# Side-chain replacements in a nanobody directed at a bacterial integral membrane protein

Lysine, histidine, glutamine and glutamate lie beside proline, leucine and phenylalanine in the helices and loops of this site on a bacterial integral membrane protein. A binder must accommodate that mixture while repaying the cost of stripping water from polar groups. Nothing was measured experimentally, and all structures and binding effects were computed.

Target sequence: MNWLHLAAYFFGGIFLANVVPHFVSGMMGQPFQTPFAKPPGHGLSSSTVNVIWGFFNAVVGYLLVVRVGNFDLRSTRDVVALAAGALLISLRLAKHFGQFHGGNAPERS

Starting nanobody sequence: QVQLVESGGGLVQPGGSLRLSCAASGFTLSRYAMGWFRQDPGKEREFVAALGGSDGYAAYADSVKGRFTISRDNAKNTLYLQMNNPKPEDTAVYYCARVRGFDPDGSGRPADYWGQGTQVTVSS

Predicted structure:
Amino acid sequence: MNWLHLAAYFFGGIFLANVVPHFVSGMMGQPFQTPFAKPPGHGLSSSTVNVIWGFFNAVVGYLLVVRVGNFDLRSTRDVVALAAGALLISLRLAKHFGQFHGGNAPERS
Amino acid sequence: QVQLVESGGGLVQPGGSLRLSCAASGFTLSRYAMGWFRQDPGKEREFVAALGGSDGYAAYADSVKGRFTISRDNAKNTLYLQMNNPKPEDTAVYYCARVRGFDPDGSGRPADYWGQGTQVTVSS
Repeated sequence: MNWLHLAAYFFGGIFLANVVPHFVSGMMGQPFQTPFAKPPGHGLSSSTVNVIWGFFNAVVGYLLVVRVGNFDLRSTRDVVALAAGALLISLRLAKHFGQFHGGNAPERS
Repeated sequence: QVQLVESGGGLVQPGGSLRLSCAASGFTLSRYAMGWFRQDPGKEREFVAALGGSDGYAAYADSVKGRFTISRDNAKNTLYLQMNNPKPEDTAVYYCARVRGFDPDGSGRPADYWGQGTQVTVSS
């Protein structure tokens, strides 16, 4: 088993999952947190900065999954490694962004 | 119903201290990013300090850094602003807010809820 490839899939999943909030918020014309805002991860960046940051994450994810690794979508091991990274960061981001966007304790009234 | 109620404002002398309180109801304060803002009549509302919910990250405006401290008491569901060594330019109405992001350099304050405000007057 090539540990470098499994690590590449895990971290690739992290970067690929991080595309979603930035790309979507940016494409919807909404400001959103990025590492480039003041303070990093807490301040808001423009919709355009979020699109670009999302694209950067997509490129890094591609490089890890396809160029560092040799990802095979038919391999359960490869998919599980990628999915574990993606799920881990998605839950972390849900908590982190929830403090700004109401997801941690949604109100009904 | 979400409510934010500020208290603790008043008259303070330069070099003294004052602690503002913001009692939150209708939500768990420690799960949301919170902020303190201030506004003098005839001026735009100004960022003072913010505290992250889940991560506890604190940010301050440059004008209050080293003098003011933001904190919270989770058991009392209350946000605090400790104002040490206040200056006459700190005179303003102070507002507590639940925020969607920190904006220490901007004039826009993306906030879901605001309190009613509490007056702080620093005598000369």

Residues were numbered sequentially along each chain, without an antibody numbering scheme. Each variant was made from and compared with the running best, initially the starting nanobody.

## 1. p.Ala33Arg

Binder Ala33, in CDR1, packed against target Phe100 and shared a backbone hydrogen bond with target Gln99. With arginine there, the nanobody was predicted to bind far worse. No reliable pose emerged, probably because a long, charged side chain could not fit where a methyl group had sat.

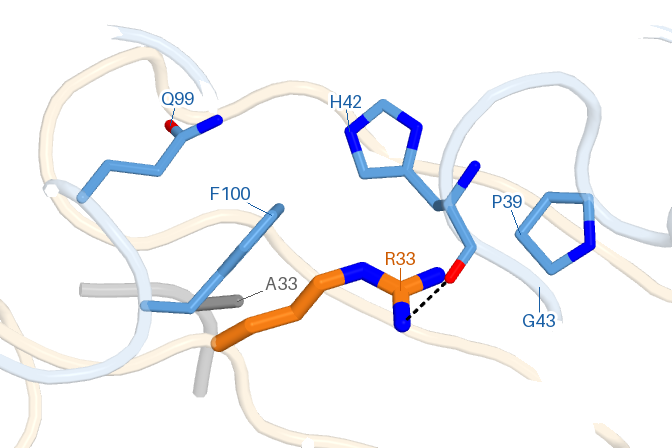
The p.Ala33Arg site, with the old side chain in gray, the new one in orange and target residues, including Gln99 and Phe100, in blue. The close-ups each come from a single predicted structure, whose polar contacts are dashed; the text counts only contacts that most of the models share.

## 2. p.Asp55Ser

In CDR2, binder Asp55 hydrogen-bonded to target His42 and Gln99 and also rested against the histidine. Serine was predicted to destabilize the complex. Its placement was uncertain, but a short, neutral hydroxyl may have been unable to bridge both partners as the carboxylate had.

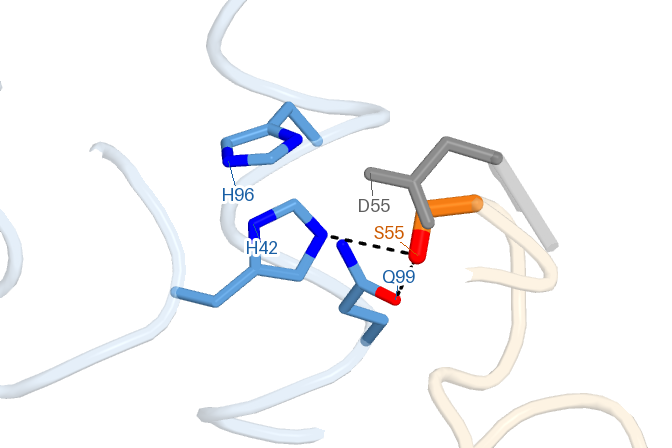
The p.Asp55Ser site with target His42, His96 and Gln99.

## 3. p.Arg100Tyr

Binder Arg100, in CDR3, used its backbone to hydrogen-bond to target Gln33. Tyrosine left predicted binding about the same and was not retained. The backbone bond persisted, and new packing against target Leu44 brought no evident net gain.

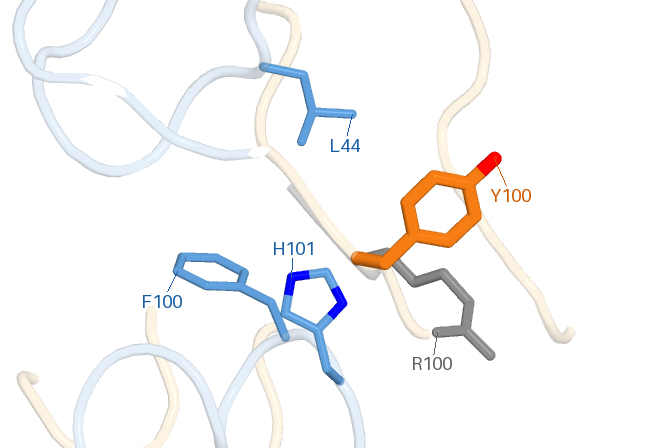
The p.Arg100Tyr site with target Leu44, Phe100 and His101.

## 4. p.Tyr57Phe

The CDR2 residue Tyr57 lay against target Pro39 and His42. Removing its hydroxyl made no appreciable difference to predicted binding, so the running best stood. Phenylalanine kept both contacts, suggesting that the ring supplied the useful surface.

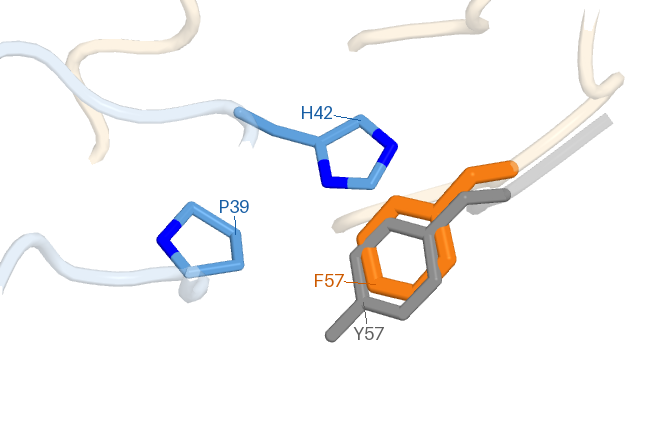
The p.Tyr57Phe site with target Pro39 and His42.

## 5. p.Arg98Tyr + p.Gly101Glu

Within CDR3, Arg98 formed a salt bridge with target Glu107, while Gly101 grazed target Gln33, His42, Leu44 and Phe100. Together, the replacements were predicted to destabilize the complex severely. No dependable pose was found. Loss of the charge pair, crowding by the new glutamate, or both could have been responsible.

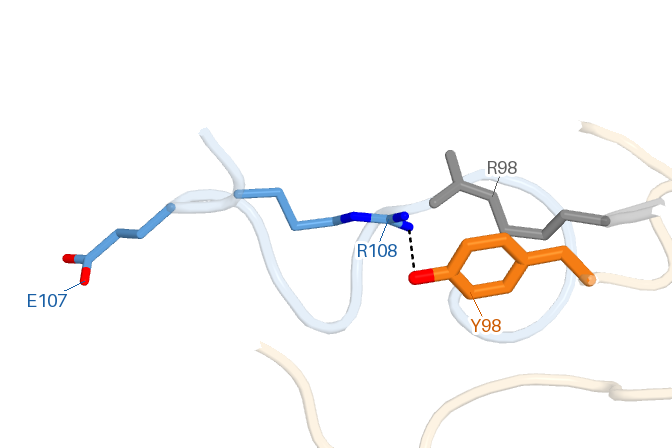
The p.Arg98Tyr site with target Glu107 and Arg108.

## 6. p.Gly26Trp

Binder Gly26, in CDR1, only brushed target Glu107. The tryptophan variant was predicted to bind about equally well and was set aside. Its indole made no lasting target contact, consistent with a position outside the main interface.

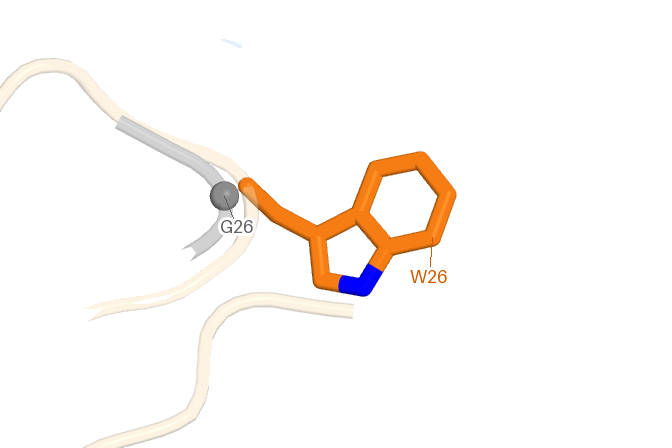
The p.Gly26Trp site, with no target residue near enough to be drawn.

## 7. p.Tyr32Arg

Tyr32 of CDR1 packed against target Gly102 and Ala105 and hydrogen-bonded to the latter's backbone. Arginine was predicted to stabilize the complex, and this variant became the running best. Arg32 kept the packing on target Gly102, hydrogen-bonded to the backbone of target Phe100 and formed a salt bridge with target Glu107. Its guanidinium probably suited this patch because it offered both positive charge and several hydrogen-bond donors.

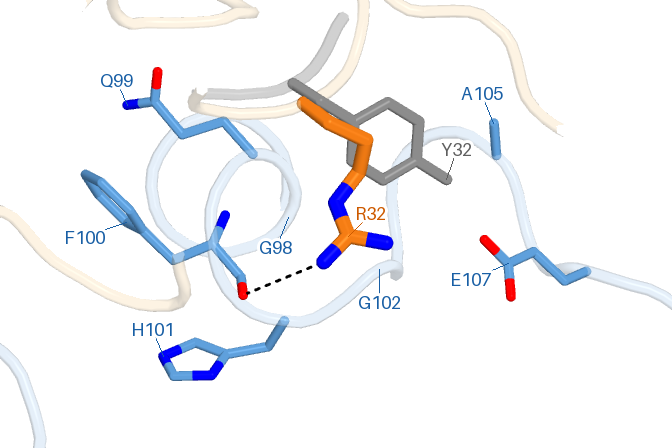
The p.Tyr32Arg site with target Phe100, Gly102, Ala105 and Glu107.

## 8. p.Arg32Gln + p.Asp55Asn

Binder Arg32 engaged target Phe100, Gly102 and Glu107, while binder Asp55 bonded to target His42 and Gln99. With neutral amides at both positions, the variant was predicted to bind much worse. Gln32 merely skimmed target Gly98, Gln99 and Gly102, Asn55 scarcely reached target His42, and binder Ser54 lost its packing on target Lys95. New contacts from binder Val2 and Tyr113 to target Glu107 evidently did not compensate. Both polar networks had broken down, so neither replacement could be singled out.

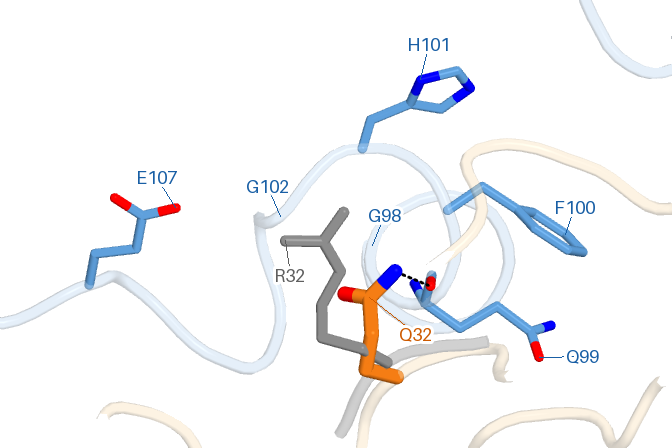
The p.Arg32Gln site with target Gly98, Gln99, Phe100, Gly102 and Glu107.

## 9. p.Arg100Leu

The CDR3 residue Arg100 was linked to target Gln33 through its own backbone. A leucine there was predicted to bind worse. The hydrogen bond survived, so the contacts did not explain why leucine was costly when tyrosine had been tolerated.

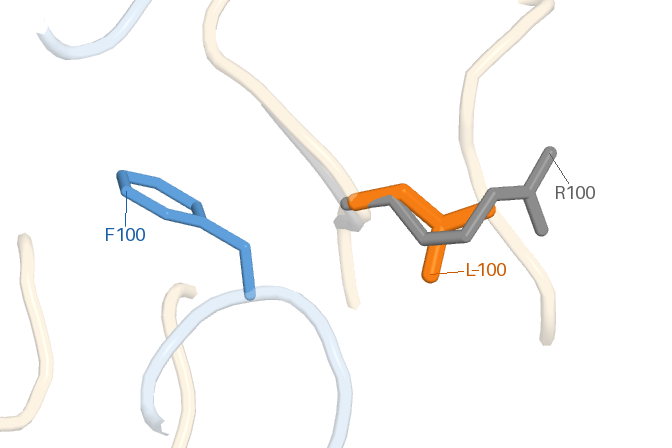
The p.Arg100Leu site with target Phe100.

## 10. p.Arg31His

Binder Arg31, in CDR1, packed against target Asn104 and Ala105 and hydrogen-bonded to the asparagine's backbone. Predicted binding was essentially unchanged with histidine, which was not adopted. His31 kept only the packing on target Ala105, implying that the contacts with target Asn104 had offered little net benefit.

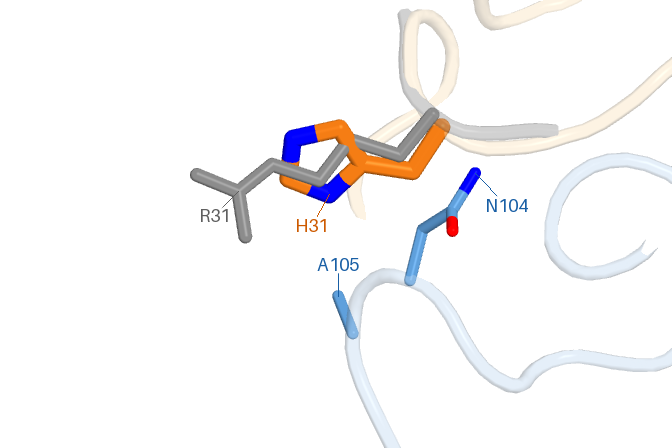
The p.Arg31His site with target Asn104 and Ala105.

## 11. p.Ala59Gly + p.Gly101Ser

Ala59 of CDR2 lightly touched target Pro39, and Gly101 of CDR3 sat near target Gln33, His42, Leu44 and Phe100. This pair was predicted to destabilize the complex greatly. Gly59 had no persistent target contact, whereas Ser101 packed against target Leu44. Serine may have crowded the loop, or the new glycine may have loosened CDR2, but the effects were not separated.

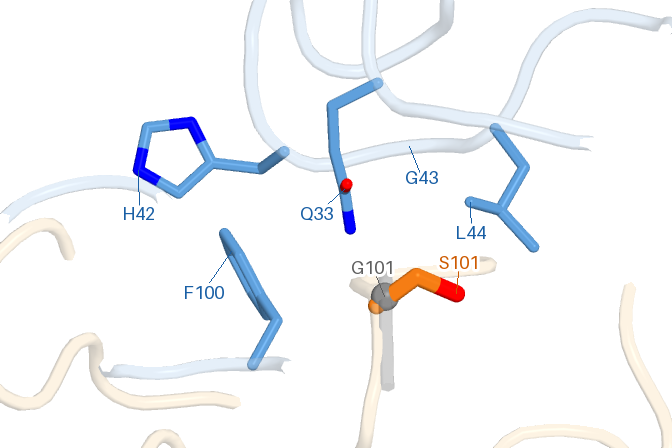
The p.Gly101Ser site with target Gln33, His42, Gly43, Leu44 and Phe100.

## 12. p.Phe102Gly

Binder Phe102, in CDR3, nestled against target Pro39, His42 and Phe100 and shared a backbone hydrogen bond with the histidine. Without its side chain, the nanobody was predicted to bind far worse. It could not be placed with confidence, probably because glycine both vacated a ring-lined space and made the loop more flexible.

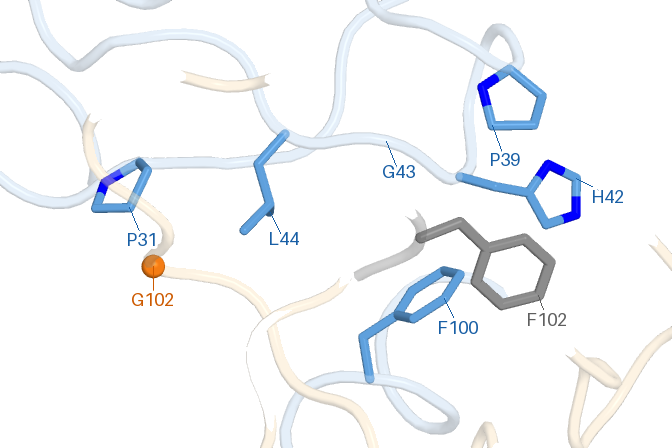
The p.Phe102Gly variant laid onto the earlier design's pose, with target Pro39, His42 and Phe100.

## 13. p.Asp55Val + p.Tyr57Phe

In CDR2, Asp55 bonded to target His42 and Gln99, and Tyr57 covered target Pro39 and His42. Marked destabilization was predicted for the combination, which gave no trustworthy pose. Because p.Tyr57Phe alone had been neutral in the starting design, suspicion fell on valine, whose side chain cannot form hydrogen bonds.

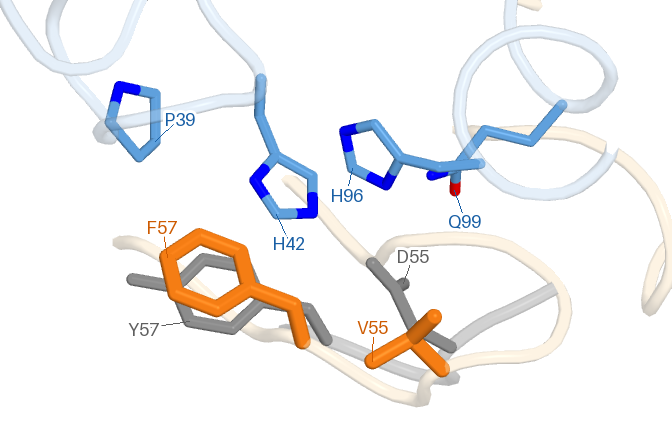
The p.Asp55Val + p.Tyr57Phe sites with target Pro39, His42, His96 and Gln99.

## 14. p.Tyr57Phe + p.Pro110Tyr

Binder Tyr57 rested on target Pro39 and His42. Pro110 of CDR3, which had met target Leu44 in the starting design, had no stable target contact in the running best. The variant was predicted to bind better, and both replacements were carried forward. Phe57 preserved the existing contacts, while Tyr110 packed against target Leu44. Given the earlier neutrality of p.Tyr57Phe, this added nonpolar contact was the likelier source of the gain, although p.Pro110Tyr was not tested alone.

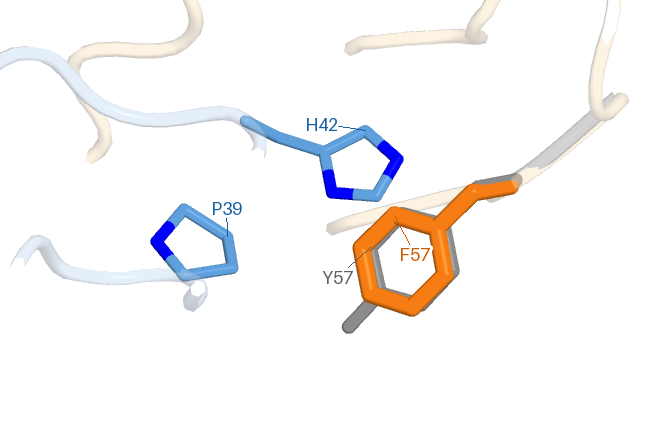
The p.Tyr57Phe site with target Pro39 and His42.

## 15. p.Arg31Ser

Arg31 of CDR1 still lay against target Asn104 and Ala105, bonding to the former's backbone. Serine was predicted to stabilize the complex and entered the running best. Ser31 only grazed target Gly98, Gln99, Asn104 and Ala105, but neighboring binder Arg32 regained a hydrogen bond to the backbone of target Phe100. A side chain smaller than arginine or histidine may have let the loop settle more favorably.

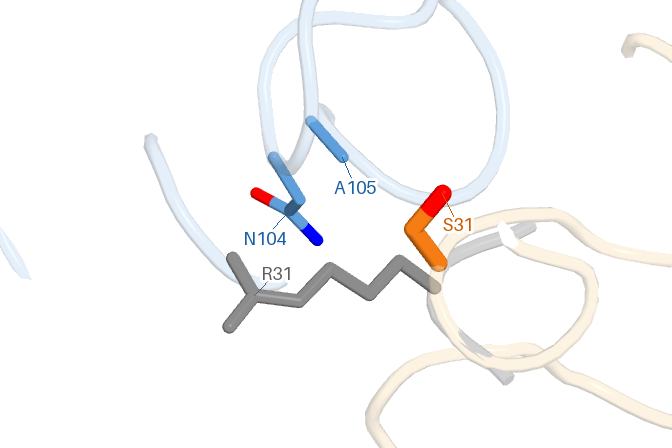
The p.Arg31Ser site with target Asn104 and Ala105.

## 16. p.Arg32Lys

Binder Arg32 now hydrogen-bonded to the backbones of target Gln99 and Phe100, packed on target Gly102 and paired with target Glu107. The lysine variant was predicted to bind worse. Lys32 made only glancing contact with target Gln99, Gly102 and Glu107. Charge alone therefore seemed insufficient, with the reach and planar array of donors in arginine also mattering.

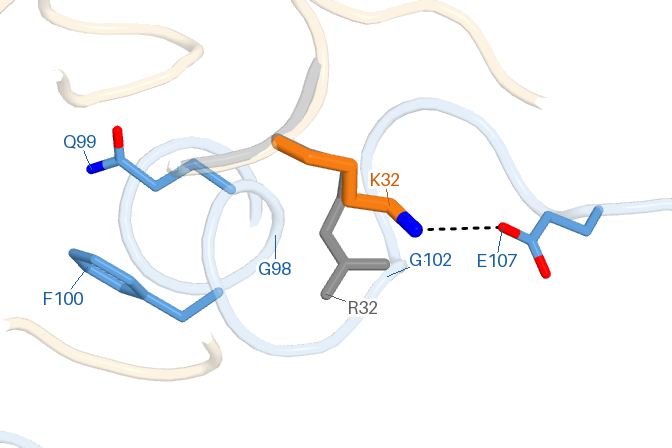
The p.Arg32Lys site with target Gln99, Phe100, Gly102 and Glu107.

## 17. p.Gly26Phe

Gly26 of CDR1 remained in marginal contact with target Glu107. Phenylalanine was predicted neither to stabilize nor to destabilize the complex appreciably, and it was not kept. The contact stayed marginal, suggesting that this ring, like tryptophan, found little surface to cover.

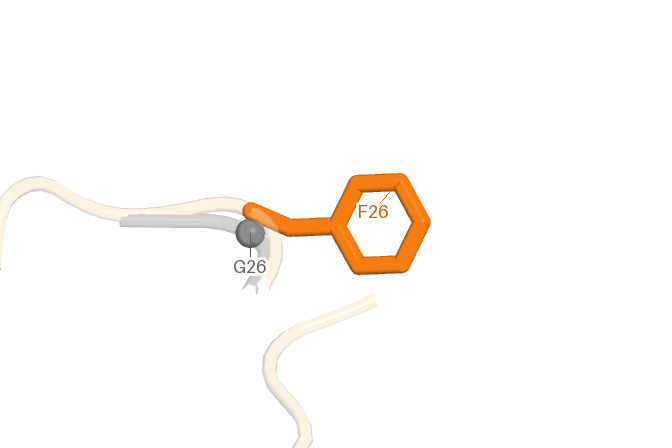
The p.Gly26Phe site, with no target residue close enough to be drawn.

## 18. p.Gly52Trp + p.Phe102Leu

Gly52 of CDR2 just reached target Gln99, while Phe102 of CDR3 packed among target Pro39, His42 and Phe100. The doubly replaced nanobody was predicted to bind much worse and lacked a credible pose. Tryptophan may have obstructed the approach to target Gln99, and leucine may have substituted poorly for a flat ring, but their contributions could not be distinguished.

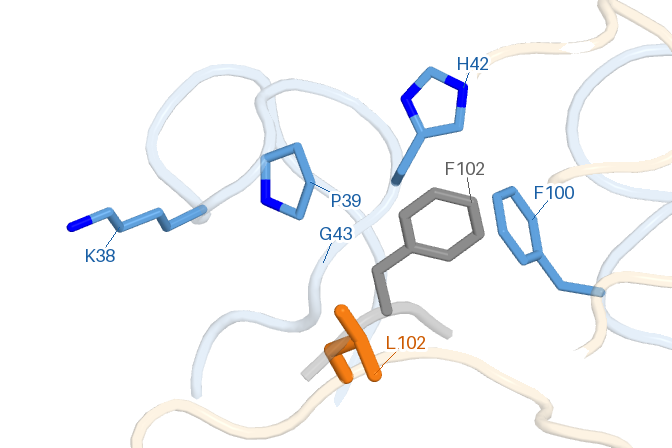
The p.Phe102Leu site with target Lys38, Pro39, His42, Gly43 and Phe100.

## The final design and what the target favored

The overall best was variant 15, carrying p.Arg31Ser + p.Tyr32Arg + p.Tyr57Phe + p.Pro110Tyr. It was predicted to bind far better than the starting nanobody, with a confidently modelled interface.

Final nanobody sequence: QVQLVESGGGLVQPGGSLRLSCAASGFTLSSRAMGWFRQDPGKEREFVAALGGSDGFAAYADSVKGRFTISRDNAKNTLYLQMNNPKPEDTAVYYCARVRGFDPDGSGRYADYWGQGTQVTVSS

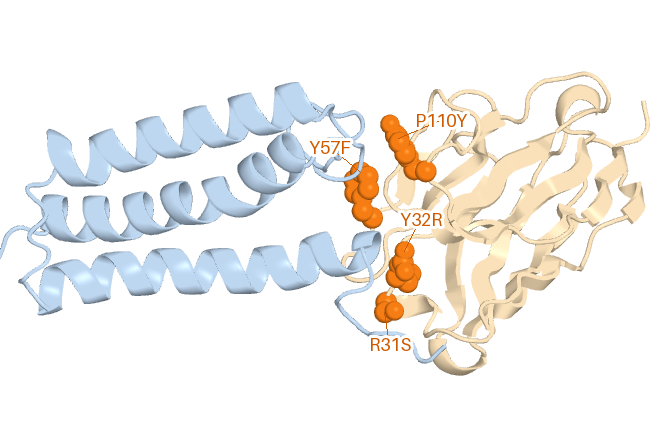
The whole final complex, with the target in pale blue, the binder in pale orange and side chains differing from the start as orange spheres.

On the polar side of the site, the predictions favored arginine at binder position 32, joining the target backbone at Gln99 and Phe100 to target Glu107, which also met binder Arg98 and Phe27. They favored aspartate at binder position 55, between target His42 and Gln99. Small binder residues Ala33, Gly53 and Ser54 brought their backbones within bonding distance of target Gln99, and serine was preferred at position 31.

Elsewhere, the predictions favored rings: binder Phe102 against target Pro39, His42 and Phe100, phenylalanine or tyrosine at position 57, and probably Tyr110 against target Leu44. Binder Pro104 added packing on target Lys38 and Pro39.

The predictions argued against arginine at binder position 33, lysine at 32, serine at 55, leucine at 100 and glycine at 102, while aromatic bulk at 26 offered nothing. Replacing binder Gly52, Ala59, Arg98 or Gly101 fared badly only as part of a pair, so the case for preserving each was more tentative.